# Substitutions in a minibinder against RNA 2',3'-cyclic phosphodiesterase

The target was the RNA 2',3'-cyclic phosphodiesterase from Gemmatimonadota.

Target sequence: MPTDAGSAGRLFVGVPLTDTARRAIQEHLRRWMPDGVPGRPVPAANWHLTLRFLGATRTDQLAAIVRHLRAADPGEAFQAGFGGLGAFSRPRSARVLWIGLADGVERMRGLARTAEDAARVAGFAPEEKPFSPHLTLSRIQPPRDVTRAIERVPPLDLRMPVQEVVLFRSHLGGGPARYEAVERFGLA

Starting minibinder sequence: MIKELSKEEFLDKKLDDLLEDYPEYDGLVVSFDEEYLDDLARALRNKLAVSGAYSRDEGEAYRFVEETDDGRRYADLERYDDGKVRVYIERRR

Predicted starting complex, target first:
């Protein structure tokens, strides 16, 4: 039985996009994918880089995560550079189309380690997959070959300041998920 | 070909038994209300002796993989924008 019975909802730790980066990515996609992304697009308002998905979270776990993230030293703000398109599991049978980072990857991994440490002290099971910083653009069901799309779209040469980590609550209820910022944690 | 299961069928049987009941089908699909997404992810991890499970999309899509001497079996759990989550289970390859 949990020691605190309250639910805090579905949570994840992530890095939001700046408005400037969001618009630049939208323009890049409009230019190179005028018919839209394959699959179901993630609304641009929901774009983010996930550091750690938490899922169903109890109130006591939320308190522990917030305490840890407030106490953490995530380092100074930095520039992340966006790169080219990629896909999970693979381009020939893609379920997720994403844009990756070409720069700032090790700093982003540092933030992901901080988020993982917060999850661990709150009692979450360890993340099983290596961290791969990416921005999800669409989900593709059933899987499709997106090799041509990836080949046609040049890497995005865009830098974005990373100035905060955000604890988000994800609300489901038909349609795209809605994200609520629960707490923001600034970098120096 | 994919067989659509009822929720009761899915919940009452082990995955191997379900696949044995429909041997002419390549895989099985079952739909749930999206509120069950996290419970289903936990249940699928427990039903499959997975060697690797992952979330790719903020907990909105999961792939569970069982590796055996004979190949791999997949279970995919994915949230749709119509208020449903769907579980797709396929045979070992």
């Amino acid at each position: 039985m949990p020691t605190d019975a309250g639910s805090a909802g579905r949570l994840f730790v992530g890095v939001p996009l700046t408005d400037t980066a969001r618009r630049a990515i939208q323009e890049h996609l409009r230019r190179w994918m005028p018919d839209g992304v394959p699959g179901r697009p993630v609304p641009a308002a929901n774009w983010h880089l996930t550091l750690r998905f938490l899922g169903a979270t109890r109130t006591d776990q939320l308190a522990a995560i917030v305490r840890h993230l407030r106490a953490a030293d995530p380092g100074e703000a930095f520039q992340a550079g966006f790169g080219g398109l990629g896909a999970f599991s693979r381009p020939r049978s893609a379920r997720v189309l994403w844009i990756g980072l070409a720069d700032g990857v090790e700093r982003m991994r540092g933030l992901a380690r901080t988020a993982e440490d917060a999850a661990r002290v709150a009692g979450f099971a360890p993340e099983e997959k290596p961290f791969s910083p990416h921005l999800t653009l669409s989900r593709i069901q059933p899987p499709r070959d997106v090799t041509r799309a990836i080949e046609r779209v040049p890497p995005l040469d865009l830098r974005m300041p990373v100035q905060e980590v955000v604890l988000f609550r994800s609300h489901l209820g038909g349609g795209p998920a809605r994200y609520e910022a629960v707490e923001r944690f600034g970098l120096a | 070909m994919i067989k659509e299961l009822s929720k009761e069928e899915f919940l009452d049987k082990k995955l191997d038994d379900l696949l044995e009941d429909y041997p002419e089908y390549d895989g099985l699909v079952v739909s749930f209300d999206e509120e069950y997404l996290d419970d289903l992810a936990r249940a699928l991890r427990n039903k499959l002796a997975v060697s690797g499970a992952y979330s790719r999309d903020e907990g909105e899509a999961y792939r569970f993989v069982e590796e055996t001497d004979d190949g791999r079996r997949y279970a995919d759990l994915e949230r749709y924008d119509d208020g449903k989550v769907r579980v797709y289970i396929e045979r070992r390859r």

All structures and outcomes described here were computed, and none was measured.

## G27R

The first candidate, G27R, was expected to be a much weaker binder than the starting design, which remained the reference. Gly27, in strand 2 of the binder, had no persistent contact with the target, and the arginine variant could not be placed reliably. The contacts did not explain the loss.

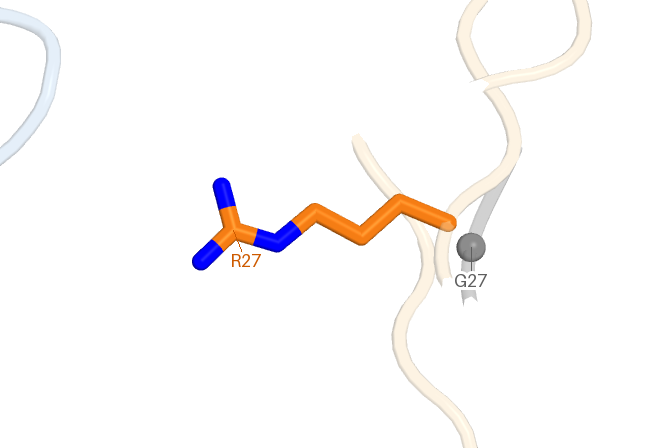
G27R laid onto the reference pose, with the old side chain gray and the new one orange; target residues, blue in the close-ups, are too distant to appear here. Only one of the repeated predictions is pictured each time, with dashes for its possible hydrogen bonds; some don't hold up in repeat predictions, and the text doesn't count them.

## E60W

Substituting tryptophan for the binder's Glu60 was predicted to weaken binding greatly. This strand 4 glutamate had rested against target Arg139 and formed a salt bridge with it. No dependable pose emerged for the candidate, whose indole removed the charge and may have been too bulky for the site.

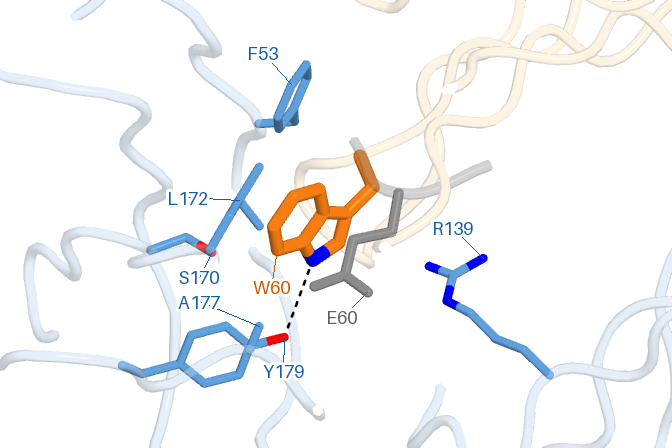
E60W with target Phe53, Arg139, Ser170, Leu172, Ala177 and Tyr179.

## L37R

With L37R, the modelled interface deteriorated sharply. Leu37, in binder helix 3, had only grazed target Arg10 and Leu172. The candidate's placement was uncertain, but a positive charge would plausibly be unwelcome between another arginine and a hydrophobic side chain.

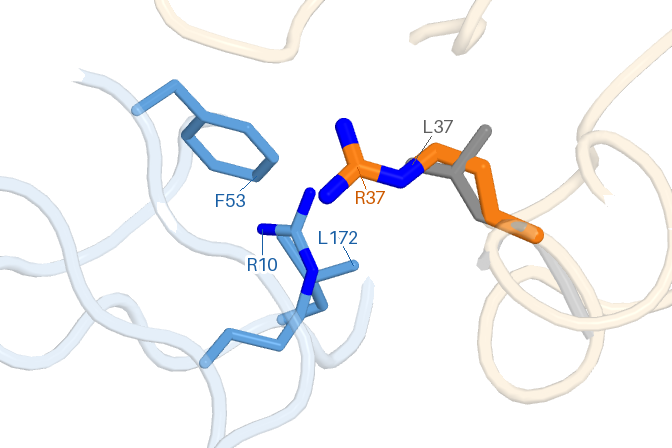
L37R on the reference pose, with target Arg10, Phe53 and Leu172.

## E60T

The E60T candidate was expected to be a far weaker binder and had no well-defined pose. Threonine suits a β-strand, but it is short and neutral, so it probably could not replace the glutamate's reach toward target Arg139 or its attraction to that residue.

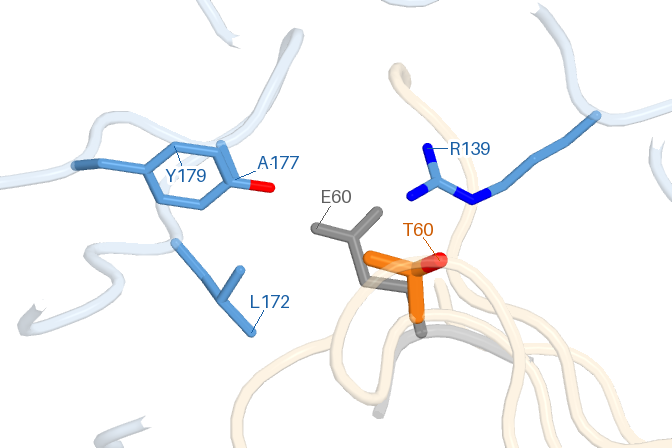
E60T on the reference pose, with target Arg139, Leu172, Ala177 and Tyr179.

## E60Q

E60Q was predicted to weaken binding, though less severely than tryptophan or threonine. Glutamine nearly matches glutamate in shape but cannot form the salt bridge with target Arg139, and the pose was again unresolved. The three substitutions suggested that both shape and charge mattered at binder position 60.

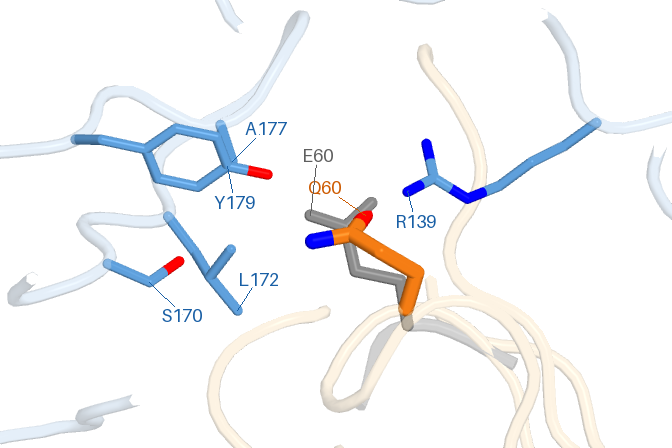
E60Q on the reference pose, with target Arg139, Ser170, Leu172, Ala177 and Tyr179.

## D38W/D76Q

The modelled interface deteriorated greatly with D38W/D76Q. In the reference, binder Asp38 in helix 3 had formed a salt bridge with target Arg10, and binder Asp76 in strand 5 another with target Arg95. Removing both charges probably contributed to the lack of a reliable pose, although the two effects could not be separated.

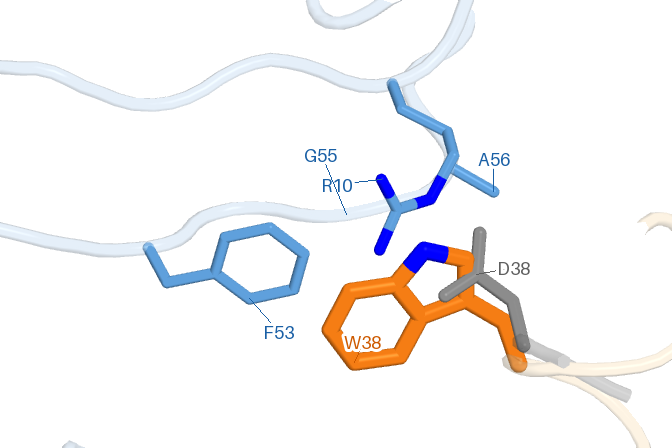
D38W on the reference pose, with target Arg10, Phe53, Gly55 and Ala56.

## E60F/Y80S

Combining E60F with Y80S was predicted to weaken binding substantially. Phenylalanine offered no charge to target Arg139, while serine removed the strand 5 ring that had lain against target Gln141. The complex could not be modelled with confidence. This agreed with the other results at binder position 60 but left the role of Y80S open.

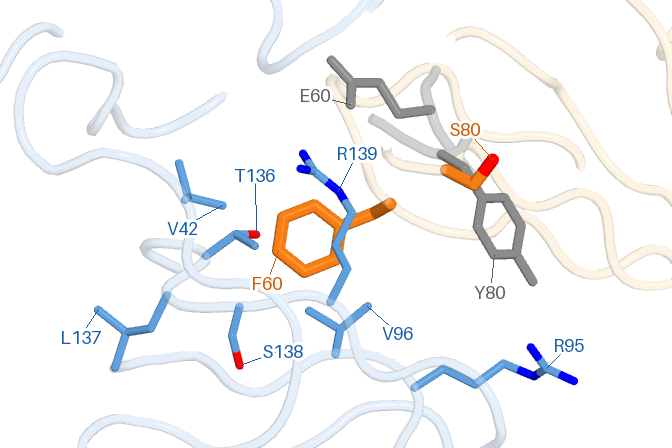
E60F/Y80S on the reference pose, with target residues including Arg95, Val96, Thr136 and Arg139.

## L37F/D81E

The L37F/D81E candidate was expected to be a much weaker binder. Asp81, in a binder loop, had paired with target Arg40, touched target Gly175 and Pro176, and shared a backbone hydrogen bond with that glycine. Glutamate kept the charge but added length, and phenylalanine added bulk near target Arg10 and Leu172. With no trustworthy pose, either could have spoiled the fit.

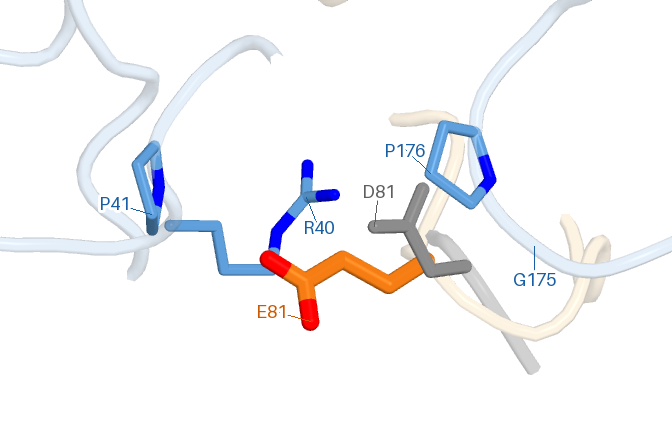
D81E on the reference pose, with target Arg40, Pro41, Gly175 and Pro176.

## R79L

R79L caused the modelled interface to deteriorate markedly. The binder's Arg79, in strand 5, had lain against target Leu172 and hydrogen-bonded to the backbone of target Gly175, while its own backbone bonded to target Arg40. Leucine retains hydrophobic surface but has no side-chain donor, which may explain why the candidate found no settled position.

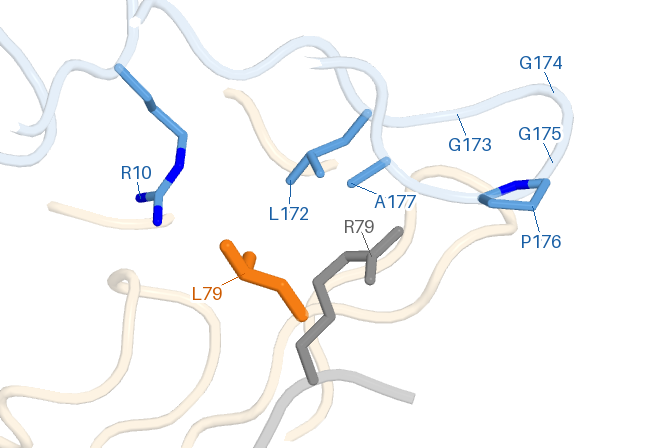
R79L with target Arg10 and the target loop from Leu172 to Ala177.

## Y54F/D81T

Together, Y54F and D81T were predicted to weaken binding greatly. Binder Tyr54, in strand 3, had leaned on target Lys129, and phenylalanine removed only its hydroxyl. Threonine at binder position 81 gave up the charge that had paired with target Arg40. The resulting pose was doubtful, and the loss could not be assigned to either change.

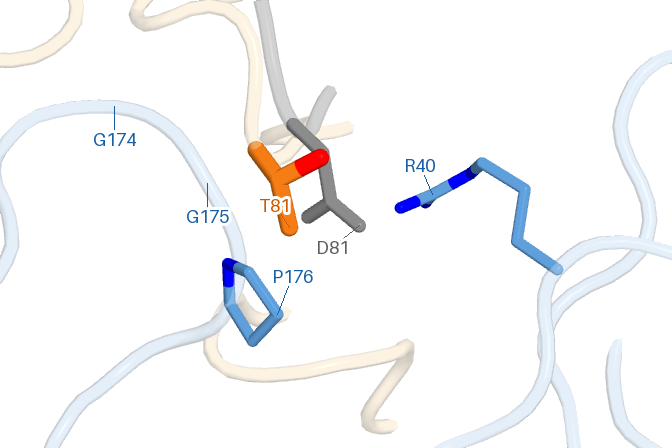
D81T on the reference pose, with target Arg40, Gly174, Gly175 and Pro176.

## E78H

A weaker binder was expected from E78H. Glu78, in binder strand 5, had formed a salt bridge with target Arg95 and a hydrogen bond with target Gln141. The candidate's contacts could not be established, but a largely neutral histidine would probably be a poorer partner for the arginine.

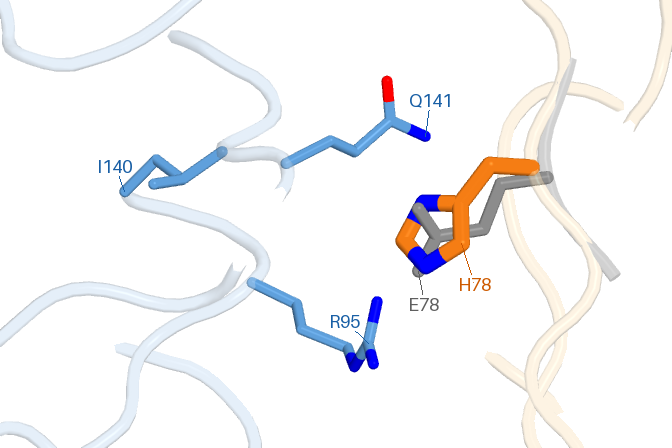
E78H on the reference pose, with target Arg95, Ile140 and Gln141.

## D57P

When proline replaced the binder's Asp57, the modelled interface deteriorated. This strand 3 aspartate had hydrogen-bonded to target Thr136 and formed an ion pair with target Arg139. A proline side chain can do neither and may also have distorted the strand, though no reliable pose was available to show this.

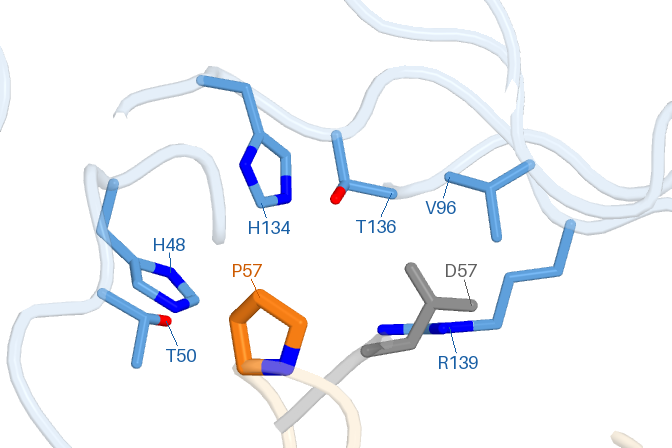
D57P with target His48, Thr50, Val96, His134, Thr136 and Arg139.

## D82N

D82N was predicted to weaken binding severely. Asp82 sat in a binder loop without any lasting target contact, yet the asparagine variant had no clear placement. The contacts gave no explanation; an effect on loop shape or overall charge was possible.

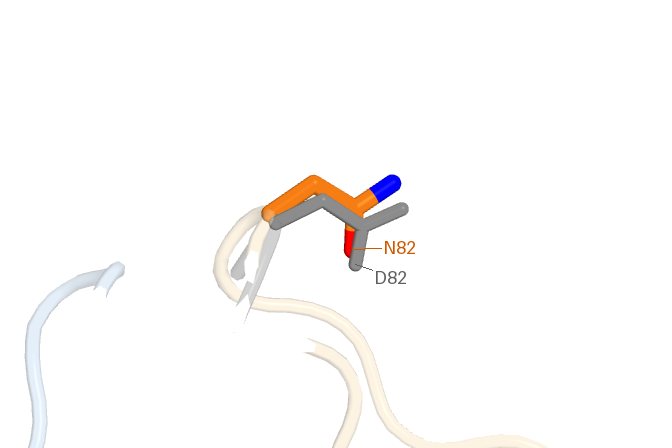
D82N on the reference pose, with no target residue near enough to be drawn.

## D38Q/R79Y

The D38Q/R79Y candidate was expected to be a far weaker binder, so the starting design was still the reference. Glutamine removed the charge facing target Arg10, and tyrosine replaced the arginine that had reached the backbone of target Gly175. The pose was indeterminate, and either change could have been responsible.

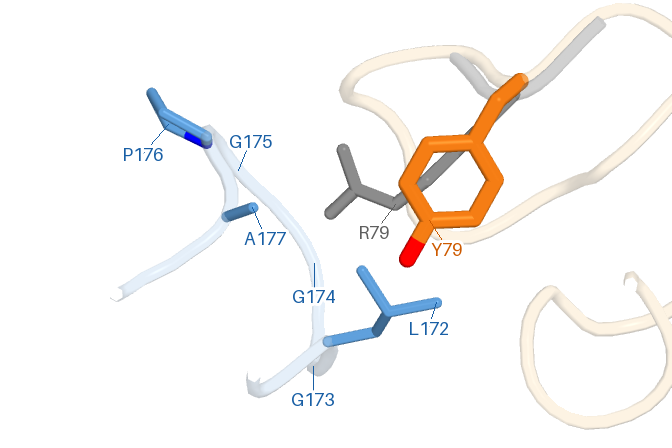
R79Y on the reference pose, with the target loop from Leu172 to Ala177.

## E58D

E58D was predicted to strengthen binding, and this candidate became the reference. In a binder loop, Glu58 had hydrogen-bonded to target His48 and Thr50, pressed against that histidine, and formed a salt bridge with target Arg139. The shorter aspartate kept only the hydrogen bonds.

Elsewhere, binder Glu78 settled against target Arg95, while binder Arg56 came close to that same arginine despite their like charges. The shorter side chain may have let the binder seat differently, but these mixed changes did not clearly account for the gain.

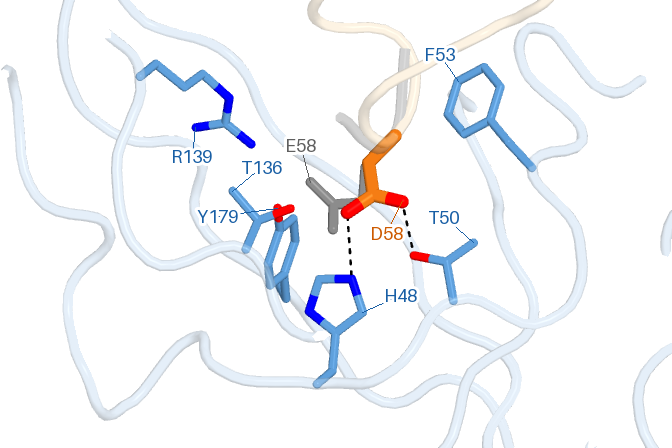
E58D with target His48, Thr50, Phe53, Thr136, Arg139 and Tyr179.

## A53R/E78A

Adding A53R/E78A to the E58D reference made the modelled interface deteriorate, and the pair was not retained. Binder Ala53, in strand 3, had hydrogen-bonded through its backbone to target Glu128, and binder Glu78 had engaged target Arg95 and Gln141. The candidate adopted a different pose in which neither new residue maintained contact. As with E78H, losing the acid may have mattered, although A53R could also have contributed.

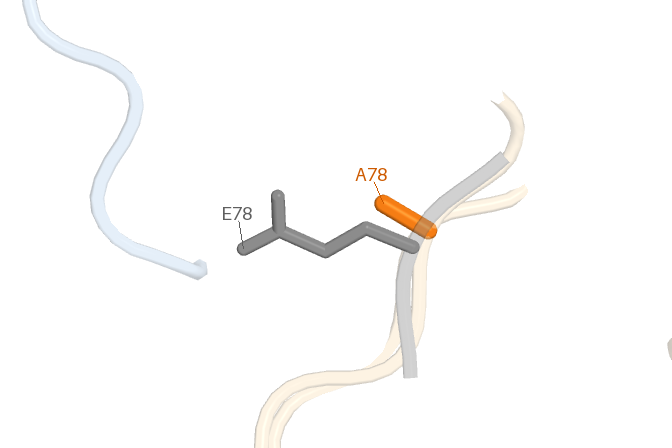
E78A with the previous binder laid onto the new pose and no target residue near enough to be drawn.

## G27R/R63F

With G27R/R63F, the modelled interface improved greatly, and both substitutions joined E58D in the reference. Binder Arg63, in strand 4, had hydrogen-bonded to target Ser89, whereas phenylalanine lay against target Arg95 and Val96. A neutral ring plausibly suited the valine and the arginine's aliphatic stem better than another positive charge did. Binder Arg27 hydrogen-bonded to target Gln141 and rested on target Pro142, contacts the glycine had lacked.

The surrounding network also shifted. Binder Asp58 and Glu78 gained salt bridges with target Arg139 and Arg40, respectively, and binder Asp76 gained a hydrogen bond to target Gln141. Binder Arg56 no longer sat near target Arg95. In exchange, binder Glu60 lost its salt bridge with target Arg139, and binder Ala53 its backbone bond to target Glu128.

G27R alone had been strongly unfavorable in the starting design, so its effect may have depended on Phe63, Asp58 or both. R63F was never tested alone, and neither substitution could be given sole credit.

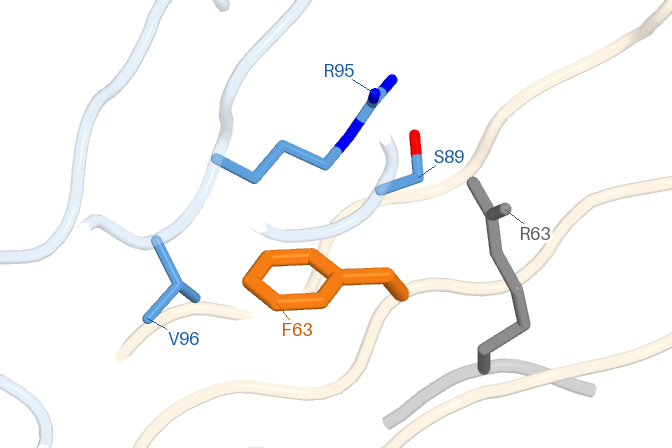
R63F with target Ser89, Arg95 and Val96.

## E34D

The E34D candidate was expected to be a stronger binder and became the reference. Glu34, in a binder loop, had touched target Leu172 and Gly173 and hydrogen-bonded to the backbones of target Gly173 and Gly174. Aspartate kept the leucine contact and the bond to Gly173.

Binder Glu60 gained a hydrogen bond to target Tyr179, and binder Arg79 a contact with target Ala177, while binder Arg92 was no longer close to the like-charged target Arg90. Binder Glu78 and Asp81 lost packing against target Gln141 and Gly175, respectively. The shorter acid may have allowed a better fit along this target loop.

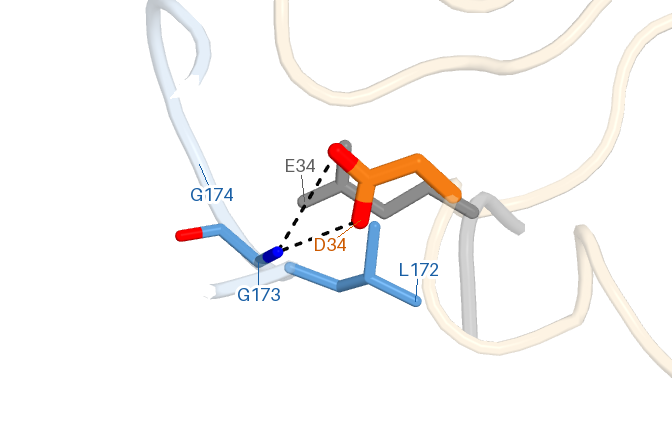
E34D with target Leu172, Gly173 and Gly174.

## G27R/E34D/E58D/R63F

The best design overall carried G27R/E34D/E58D/R63F. Its interface was modelled with confidence, and it was expected to be a much stronger binder than the starting design.

Final minibinder sequence: MIKELSKEEFLDKKLDDLLEDYPEYDRLVVSFDDEYLDDLARALRNKLAVSGAYSRDDGEAYFFVEETDDGRRYADLERYDDGKVRVYIERRR

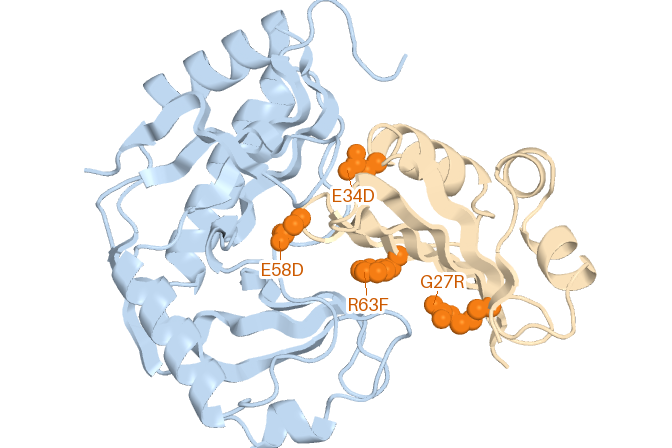
The whole final complex, with the target pale blue, the binder pale orange and the side chains that differ from the start as orange spheres.

## What the predictions favored

The predictions favored acidic binder residues facing the target's arginines. In the final model, binder Asp38 paired with target Arg10, binder Asp57 and Asp58 with target Arg139, binder Asp76 with target Arg95, and binder Glu78 with target Arg40. Length mattered as well as charge, since aspartate was preferred to glutamate at binder loop positions 34 and 58. At binder position 60, glutamate outperformed every replacement tried, although it ended with packing against target Arg139 and a hydrogen bond to target Tyr179 instead of a salt bridge.

Around these acids, the favored binder placed Phe63 against target Arg95 and Val96, together with Arg27 beside target Gln141 and Pro142. It retained Leu37 and Arg79 against target Leu172, Tyr54 at target Glu128 and Lys129, Tyr80 against target Arg40, and Asp81 against target Pro176.

The changes to avoid, by these predictions, were removing the binder's acids at positions 57, 60, 78 or 82, placing arginine at 37 or leucine at 79, and introducing Arg27 on its own. Substitutions at binder positions 38, 53, 54, 76, 80 and 81 were also disfavored, but they were tested only in pairs, so their individual costs remained uncertain.